A patch of hydrophobic side chains bordered by glutamates, lysine and arginines sets a binder two chemical tasks: covering the greasy surface and accommodating the charges around it. The patch here lies on a mostly helical face of a VapC family toxin, from a type II toxin-antitoxin system of an Omnitrophica bacterium.

Target sequence: MIGVDTNILVRLIVQDEPSQFKKALRLIQEVEVGKEQLFINDVVLAELSWVLSATYEYSKEEIAGVLERMVSNPSIVLRNPDLVVLAIRSFRSSSADFSDCLLNSLNQAQGCETTYTFDKKASKLPGMKLA

The starting design is a 79-residue minibinder with three helices: QRRRRRRRRKLRDLIMKFLDGGSSSLIDAIQEIAVFLQALIKAKKKEEENGKEIDEEEIKELVKKLKDDFRKEIDEVSQ

Co-folded model of the target and the binder:
Amino acid sequence: MIGVDTNILVRLIVQDEPSQFKKALRLIQEVEVGKEQLFINDVVLAELSWVLSATYEYSKEEIAGVLERMVSNPSIVLRNPDLVVLAIRSFRSSSADFSDCLLNSLNQAQGCETTYTFDKKASKLPGMKLA
Amino acid sequence: QRRRRRRRRKLRDLIMKFLDGGSSSLIDAIQEIAVFLQALIKAKKKEEENGKEIDEEEIKELVKKLKDDFRKEIDEVSQ
């Protein structure tokens, strides 16, 4: 099983740096030839959503679509795929960013009665409260 | 804003139509994700520049071109 960081995914998906894109693509091919699984952890998913929004100014629909394609594909291993699906639904239906939707899903699954935040948009998610 | 949200959803659905959802390999998975994003962004930009909606055939050609471009890069790094 092979992990990747956010920058590997950004190079592959955005393709804005040709040299790093080719290196990342070669890595993915080596993982496949080696019959390894590609693992993307929750931290990377949260960071990816932020980079696509803050750095590349992609819309919520564009970001949600990328995340949905990642969780729907059996060749990509996620730690909590069902919780990511729930987080994407919350992301599409709220004003909160994906990182807050994901952390709320994870905390609810852990049995947190409430998650407190200073973020007014996140506080509107079911299970979150403004501190 | 309501009209833009409906159009963006229609573009997404058209792109998905030509993307062959469901992938059997890791390379195909990455291609699907990359082509989805690039197609949606390029279609949106082209509609803004031309002041008119791209038709279904133009979306099909765009997705095909992006898939072909991605395949070239795969072939290049395989050598």

All structures, and the effects of every change, are computed predictions rather than measurements. Each trial alters the best design so far and is compared with it. Changes carry forward only where they are said to be kept.

## Trial 1

Q: At the start of binder helix 2, L26 sits against the target's I28, V31, E32, L38 and S75, and its neighbour I27 against target I28, Q29 and E32. What does L26R/I27M do?

A: Predicted binding is much weaker, and the binder cannot be placed on the target with any certainty. A likely cause is that arginine brings a charge into a largely hydrophobic pocket, though the methionine may contribute.

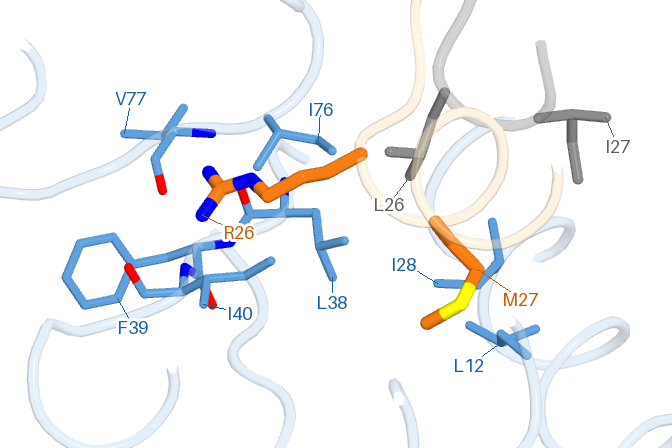
L26R/I27M laid onto the earlier design's pose, with old side chains gray, new ones orange and target residues, including I28, L38 and I76, blue. In every panel, a dashed line is a polar contact in that particular model; some don't hold up in repeat predictions, and the text doesn't count them.

## Trial 2

Q: Binder M16, in helix 1, rests on target R69, while binder S78, in helix 3, grazes target Q29. How does M16L/S78D fare?

A: Predicted binding is about the same. Leucine keeps the contact with R69, apparently an adequate hydrophobic substitute. Aspartate forms a hydrogen bond to Q29, with no evident net benefit.

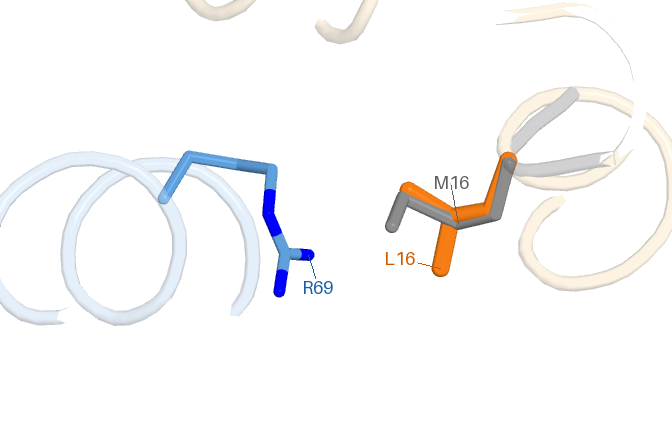
M16L beside target R69.

## Trial 3

Q: Binder R8 lies on target E61, the backbone of loop residue S25 bonds to target S75, and I33 in helix 2 meets target I13, R69 and M70. What follows from R8H/S25G/I33S?

A: The design is predicted to bind more weakly. Histidine hardly reaches E61, glycine bonds to target N73 instead, and serine hydrogen-bonds to the target backbone at V66 and M70. Those bonds probably cannot repay the loss of isoleucine's hydrophobic packing, although the other changes may share the blame.

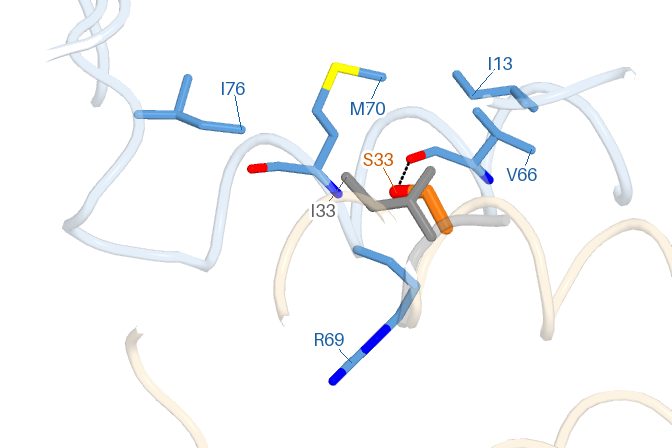
I33S among target I13, V66, R69 and M70.

## Trial 4

Q: What about R12W/L26Y/E73V? Binder R12 sits near the like charge of target R92, binder L26 occupies its pocket, and binder E73 leans on target F21.

A: Predicted binding is far weaker, with no reliable arrangement of the complex to inspect. Tyrosine may be too bulky for the leucine's pocket, but its effect cannot be separated from the others.

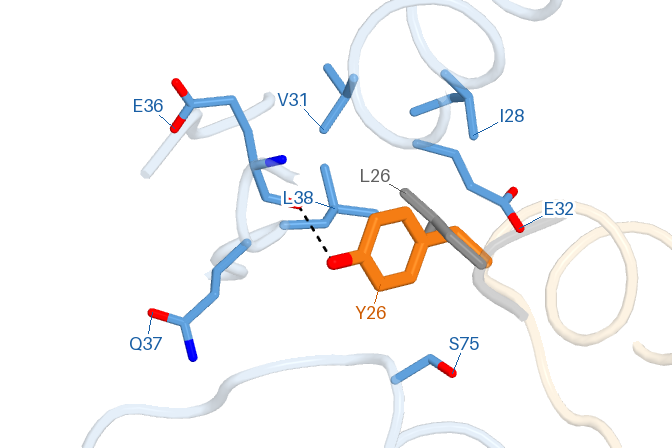
L26Y with target I28, V31, E32 and L38.

## Trial 5

Q: Binder L40, late in helix 2, touches target E62, and binder E76 forms a salt bridge with target K22. What happens with L40N/E76Q?

A: Little changes in predicted binding. Asparagine still lies against E62, glutamine gives up the salt bridge, and binder I33 gains a contact with target V66. This bridge to K22 seems dispensable.

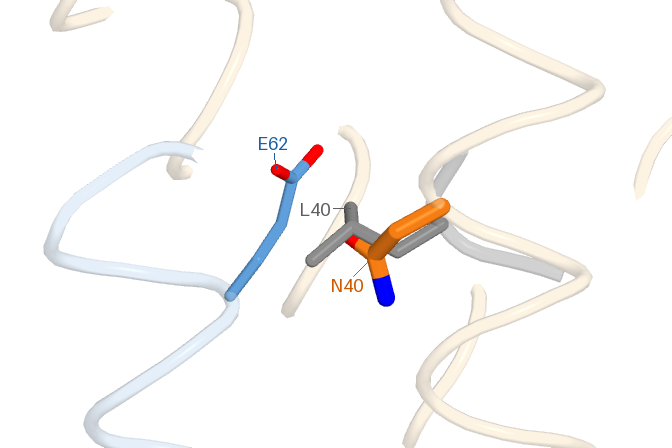
L40N next to target E62.

## Trial 6

Q: R8F/L26M/E76D replaces the binder's arginine on target E61, its pocket leucine and its glutamate paired with target K22. What is the result?

A: Predicted binding is weaker. Phenylalanine lies across target E61 and E62, and the shorter aspartate loses K22. Methionine reaches target Q37 but stops packing against E32 and S75, suggesting that an unbranched chain fits this pocket less well, though it is not tested alone.

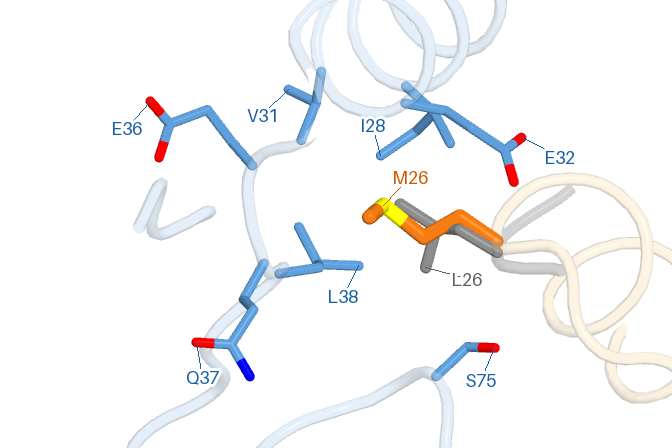
L26M amid target I28, V31, Q37 and L38.

## Trial 7

Q: Binder I15 has no lasting target contact, K44 in helix 2 pairs with target E62, and binder S78 brushes target Q29. How does I15V/K44R/S78A compare?

A: It is predicted to bind more tightly, and all three changes are kept. Arginine retains the salt bridge, valine still makes no lasting contact and alanine still brushes Q29. Arginine's broad charged group may engage glutamate better, but the contacts do not explain the gain.

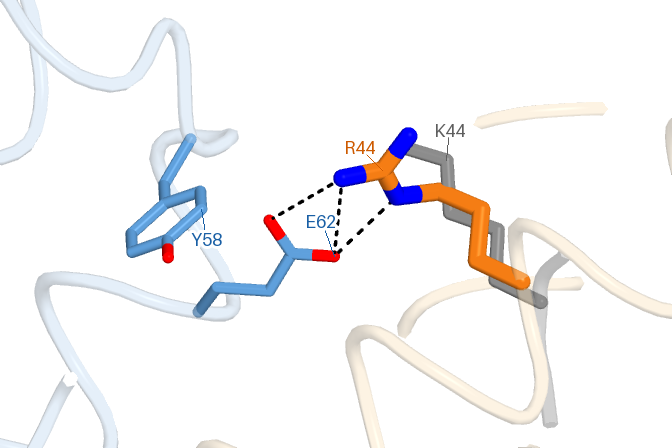
K44R near target Y58 and E62.

## Trial 8

Q: Binder L26 fills its pocket, and the new R44 pairs with target E62. What does L26I/R44M bring?

A: Much weaker predicted binding. Isoleucine keeps target I28, L38 and S75 but loses V31 and E32, and methionine finds no steady partner. Branching nearer the backbone probably spoils the pocket fit, while the lost charge removes a salt bridge. Either could dominate.

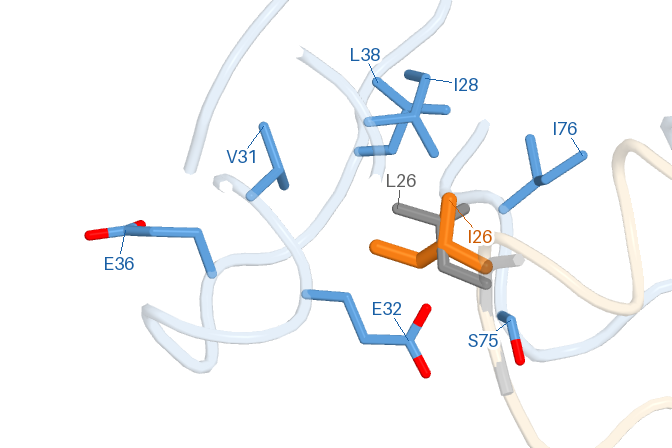
L26I with target I28, V31, E32, L38 and S75.

## Trial 9

Q: In binder helix 1, R12 now bridges to target E61 while sitting near target R92, and L19 just reaches target R69. What comes of R12I/L19M?

A: This variant is predicted to bind more weakly. Isoleucine rests on target E61 and E62, and methionine has no lasting contact. The salt bridge from binder E32 to target R69 also disappears. Losing charge pairs plausibly outweighs any relief from repulsion by R92.

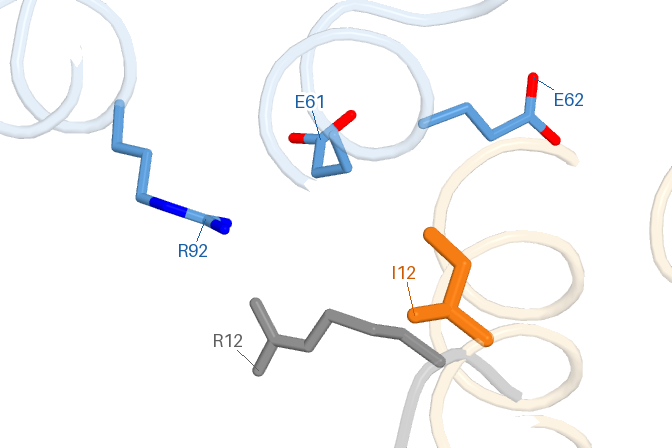
R12I near target E61, E62 and R92.

## Trial 10

Q: Binder R8 lies against target S59 and E61, and I41 in helix 2 against target Y58 and E62. How does R8E/I41V turn out?

A: Predicted binding is stronger, so both changes are kept. Glutamate hydrogen-bonds to S59 and still touches E61, despite the nearby negative charge of E62. The smaller valine retains isoleucine's partners. The new bond or an easier fit for valine could be responsible.

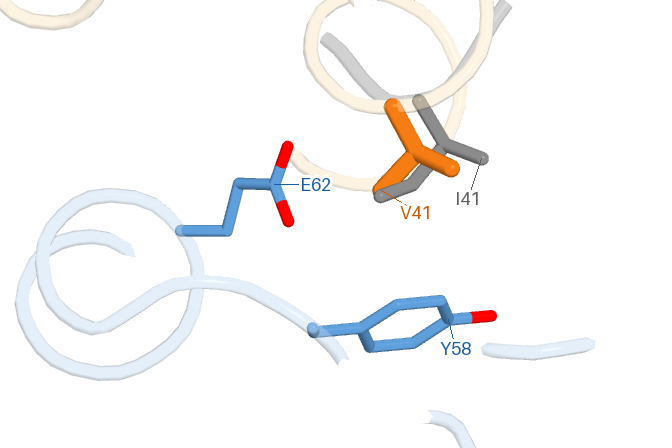
I41V beside target Y58 and E62.

## Trial 11

Q: The binder's own E32 pairs with target R69 and hydrogen-bonds to target N73, while binder R44 pairs with target E62. What is the effect of E32A/R44V?

A: The design is predicted to bind far more weakly. Alanine scarcely reaches R69, and valine has no stable contact. Helix 2 loses its salt bridges to both target residues, the likeliest explanation.

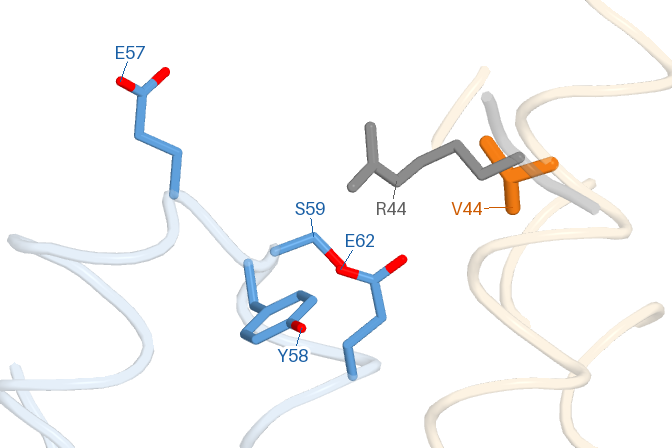
R44V with target E57, Y58, S59 and E62.

## Trial 12

Q: Binder E8 bonds to target S59, and F36, midway along helix 2, covers target G65 and R69. Where does E8L/F36L lead?

A: Predicted binding stays roughly level. Binder L8 touches target E61 without the hydrogen bond, and L36 covers the same residues as phenylalanine. Neither that bond nor the aromatic ring appears essential.

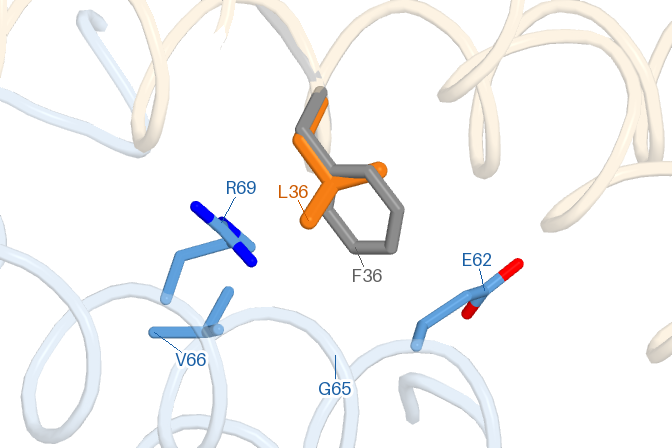
F36L alongside target G65 and R69.

## Trial 13

Q: Binder E8 and S25 hydrogen-bond to target S59 and E32 respectively, and F70 in helix 3 lies on target Q15, F21 and L25. What does E8N/S25D/F70T do?

A: Binding is predicted to be weaker. Asparagine touches target E61 but lacks the S59 bond, aspartate puts a negative charge beside target E32, and threonine only skims Q15. Both the repulsion and the lost hydrophobic cover probably cost something.

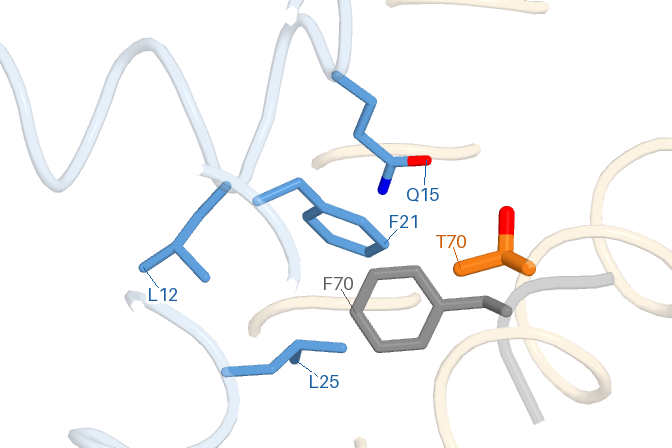
F70T facing target Q15, F21 and L25.

## Trial 14

Q: A29 in binder helix 2 sits against target N73. In helix 3, E73 contacts target F21 and K22, and I74 target L25. How does A29I/E73S/I74L fare?

A: Predicted binding is much weaker. Isoleucine adds target I76, serine keeps F21 but loses the K22 salt bridge, and leucine keeps L25. Binder V41 and R44 stop packing against target E62, so extra bulk at position 29 may displace helix 2, though this is not isolated.

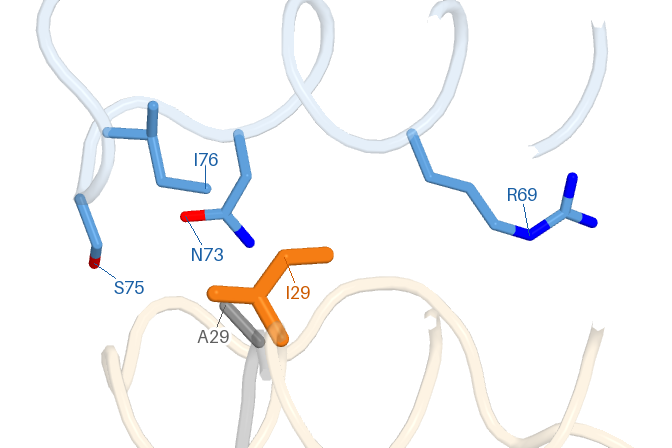
A29I near target N73 and I76.

## Trial 15

Q: What about E8T/S25G/L37A? It replaces the binder's hydrogen-bonding partners for target S59 and E32, and a helix 2 leucine lying on target I13, Y58 and V66.

A: Predicted binding hardly moves. Threonine touches target E61, while glycine and alanine make only glancing contacts. Binder R44 gains a bond to the backbone of target E57, but the contacts do not really explain why so much loss is tolerated.

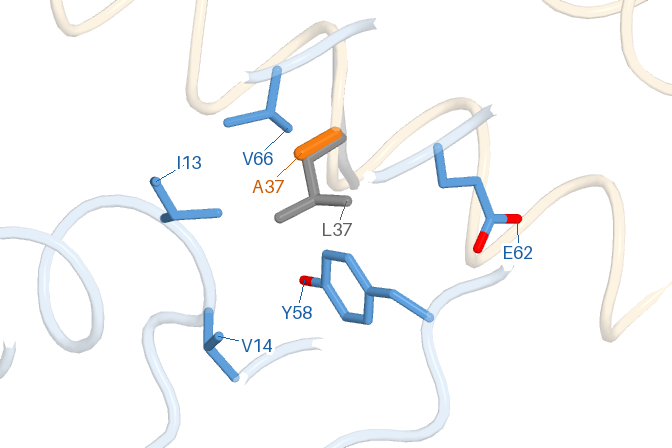
L37A opposite target I13, Y58 and V66.

## Trial 16

Q: Binder I27 contacts target L25, I28 and E32, and binder L40 rests on target E62. What happens with I27T/L40M?

A: The design is predicted to bind more tightly, and both changes are kept. Threonine trades the packing for a side-chain hydrogen bond to target E32, alongside the existing backbone bond. Flexible methionine stays on E62. A hydroxyl plausibly suits the glutamate at this helix tip, but either change could supply the gain.

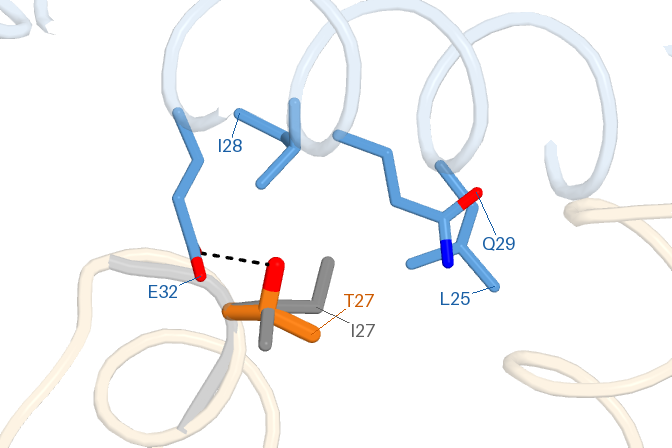
I27T with target L25, I28, Q29 and E32.

## Trial 17

Q: Binder S25 now lightly touches target E32 and S75, binder T27 bonds to that same glutamate, and binder A78 grazes target Q29. How does S25N/T27L/A78G compare?

A: Predicted binding is essentially unchanged. Asparagine settles against target E32, and glycine still grazes Q29. Leucine keeps the backbone bond and lies against target I28, Q29 and E32, so packing may make up for threonine's missing hydroxyl.

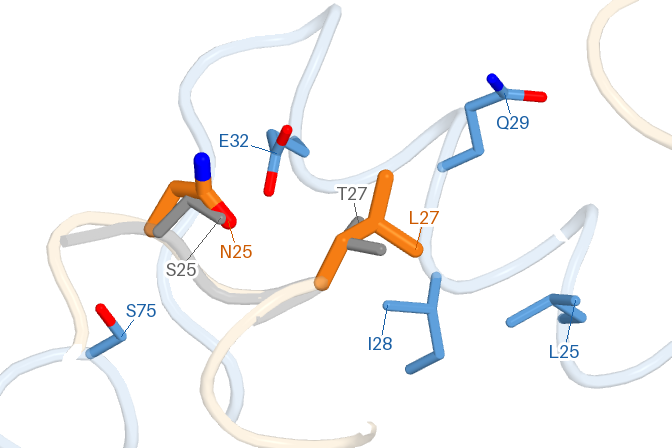
T27L and S25N near target I28, Q29, E32 and S75.

## Trial 18

Q: Binder I33 nestles among target I13, R69 and M70, and binder R44 bridges to target E62. What results from I33F/R44F?

A: Far weaker binding is predicted. Binder F33 adds target V66 and I76, while F44 hardly meets E62. Binder A34 and V41 lose contact with target I13 and E62 respectively. The ring at position 33 may wedge the helix away, compounding the loss of the salt bridge.

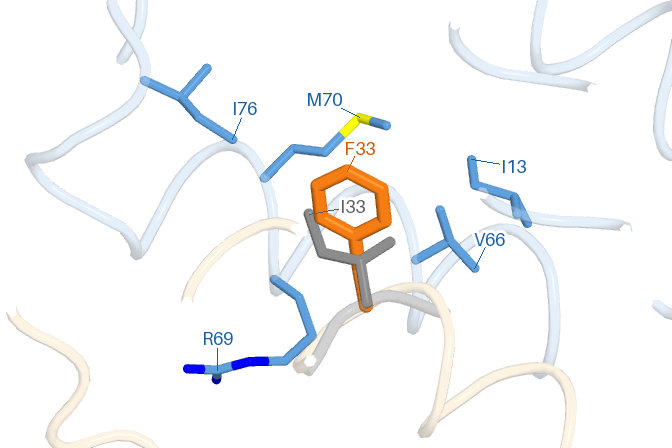
I33F among target I13, V66, R69, M70 and I76.

## Trial 19

Q: Binder R4 has no lasting target contact, while binder I74 rests on target L25 and bonds through its backbone to target Q29. What does R4A/I74A do?

A: Predicted binding is much the same. Binder A4 remains out of contact, and A74 keeps only the backbone bond. Helix 3 also loses its salt bridges to target K22, suggesting that these and the isoleucine's packing contribute little.

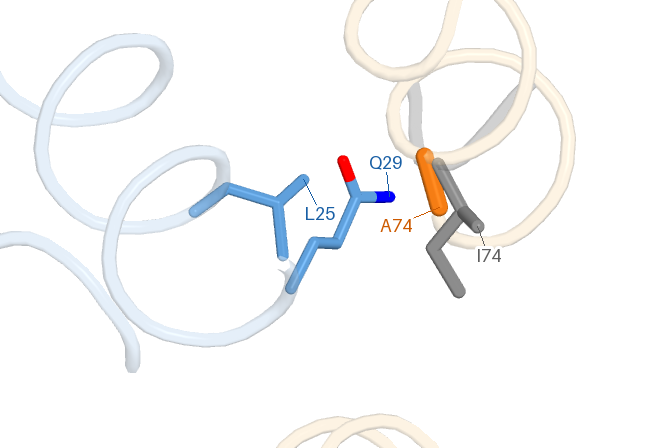
I74A beside target L25 and Q29.

## The resulting design

The best design overall comes from trial 16 and carries R8E/I15V/I27T/L40M/I41V/K44R/S78A. It is predicted to bind much more tightly than the start, with a confidently modelled interface.

Final sequence: QRRRRRRERKLRDLVMKFLDGGSSSLTDAIQEIAVFLQAMVKARKKEEENGKEIDEEEIKELVKKLKDDFRKEIDEVAQ

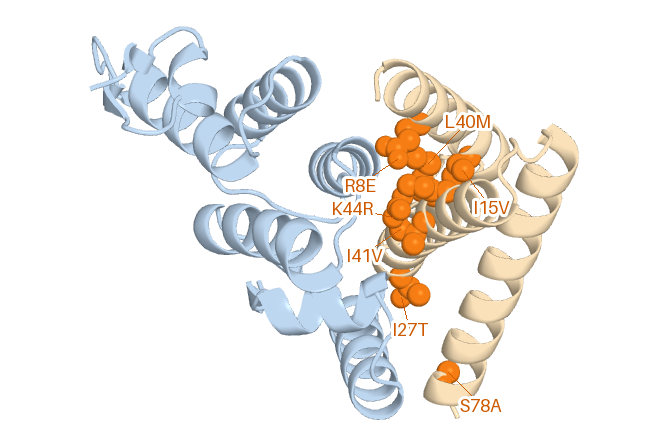
The final complex, with the target pale blue, the binder pale orange and side chains that differ from the start as orange spheres.

## What the target wants

The predictions favor a binder whose helix 2 combines closely fitted hydrophobic side chains with complementary charges. They favor leucine at position 26, in the pocket formed by target I28, V31 and L38, along with isoleucine at 33 and a small residue at 29. Position 44 is best left positive to pair with target E62, and is arginine in the best design. Binder E32 and R12 appear useful opposite target R69 and E61, as does binder F70 over target F21 and L25. All these preferences are inferred from changes made in combination.

Binder position 27 accepts either a hydrogen-bonding threonine or a packing leucine, and the best design has methionine at 40 and valine at 41. Positions 8, 16, 36, 37, 74, 76 and 78 allow some latitude.

The predictions argue against reshaping or charging binder position 26, making 33 small and polar or aromatic, enlarging 29, removing the charge at 44, or placing an acid beside target E32. Touching more of the target does not by itself make predicted binding stronger.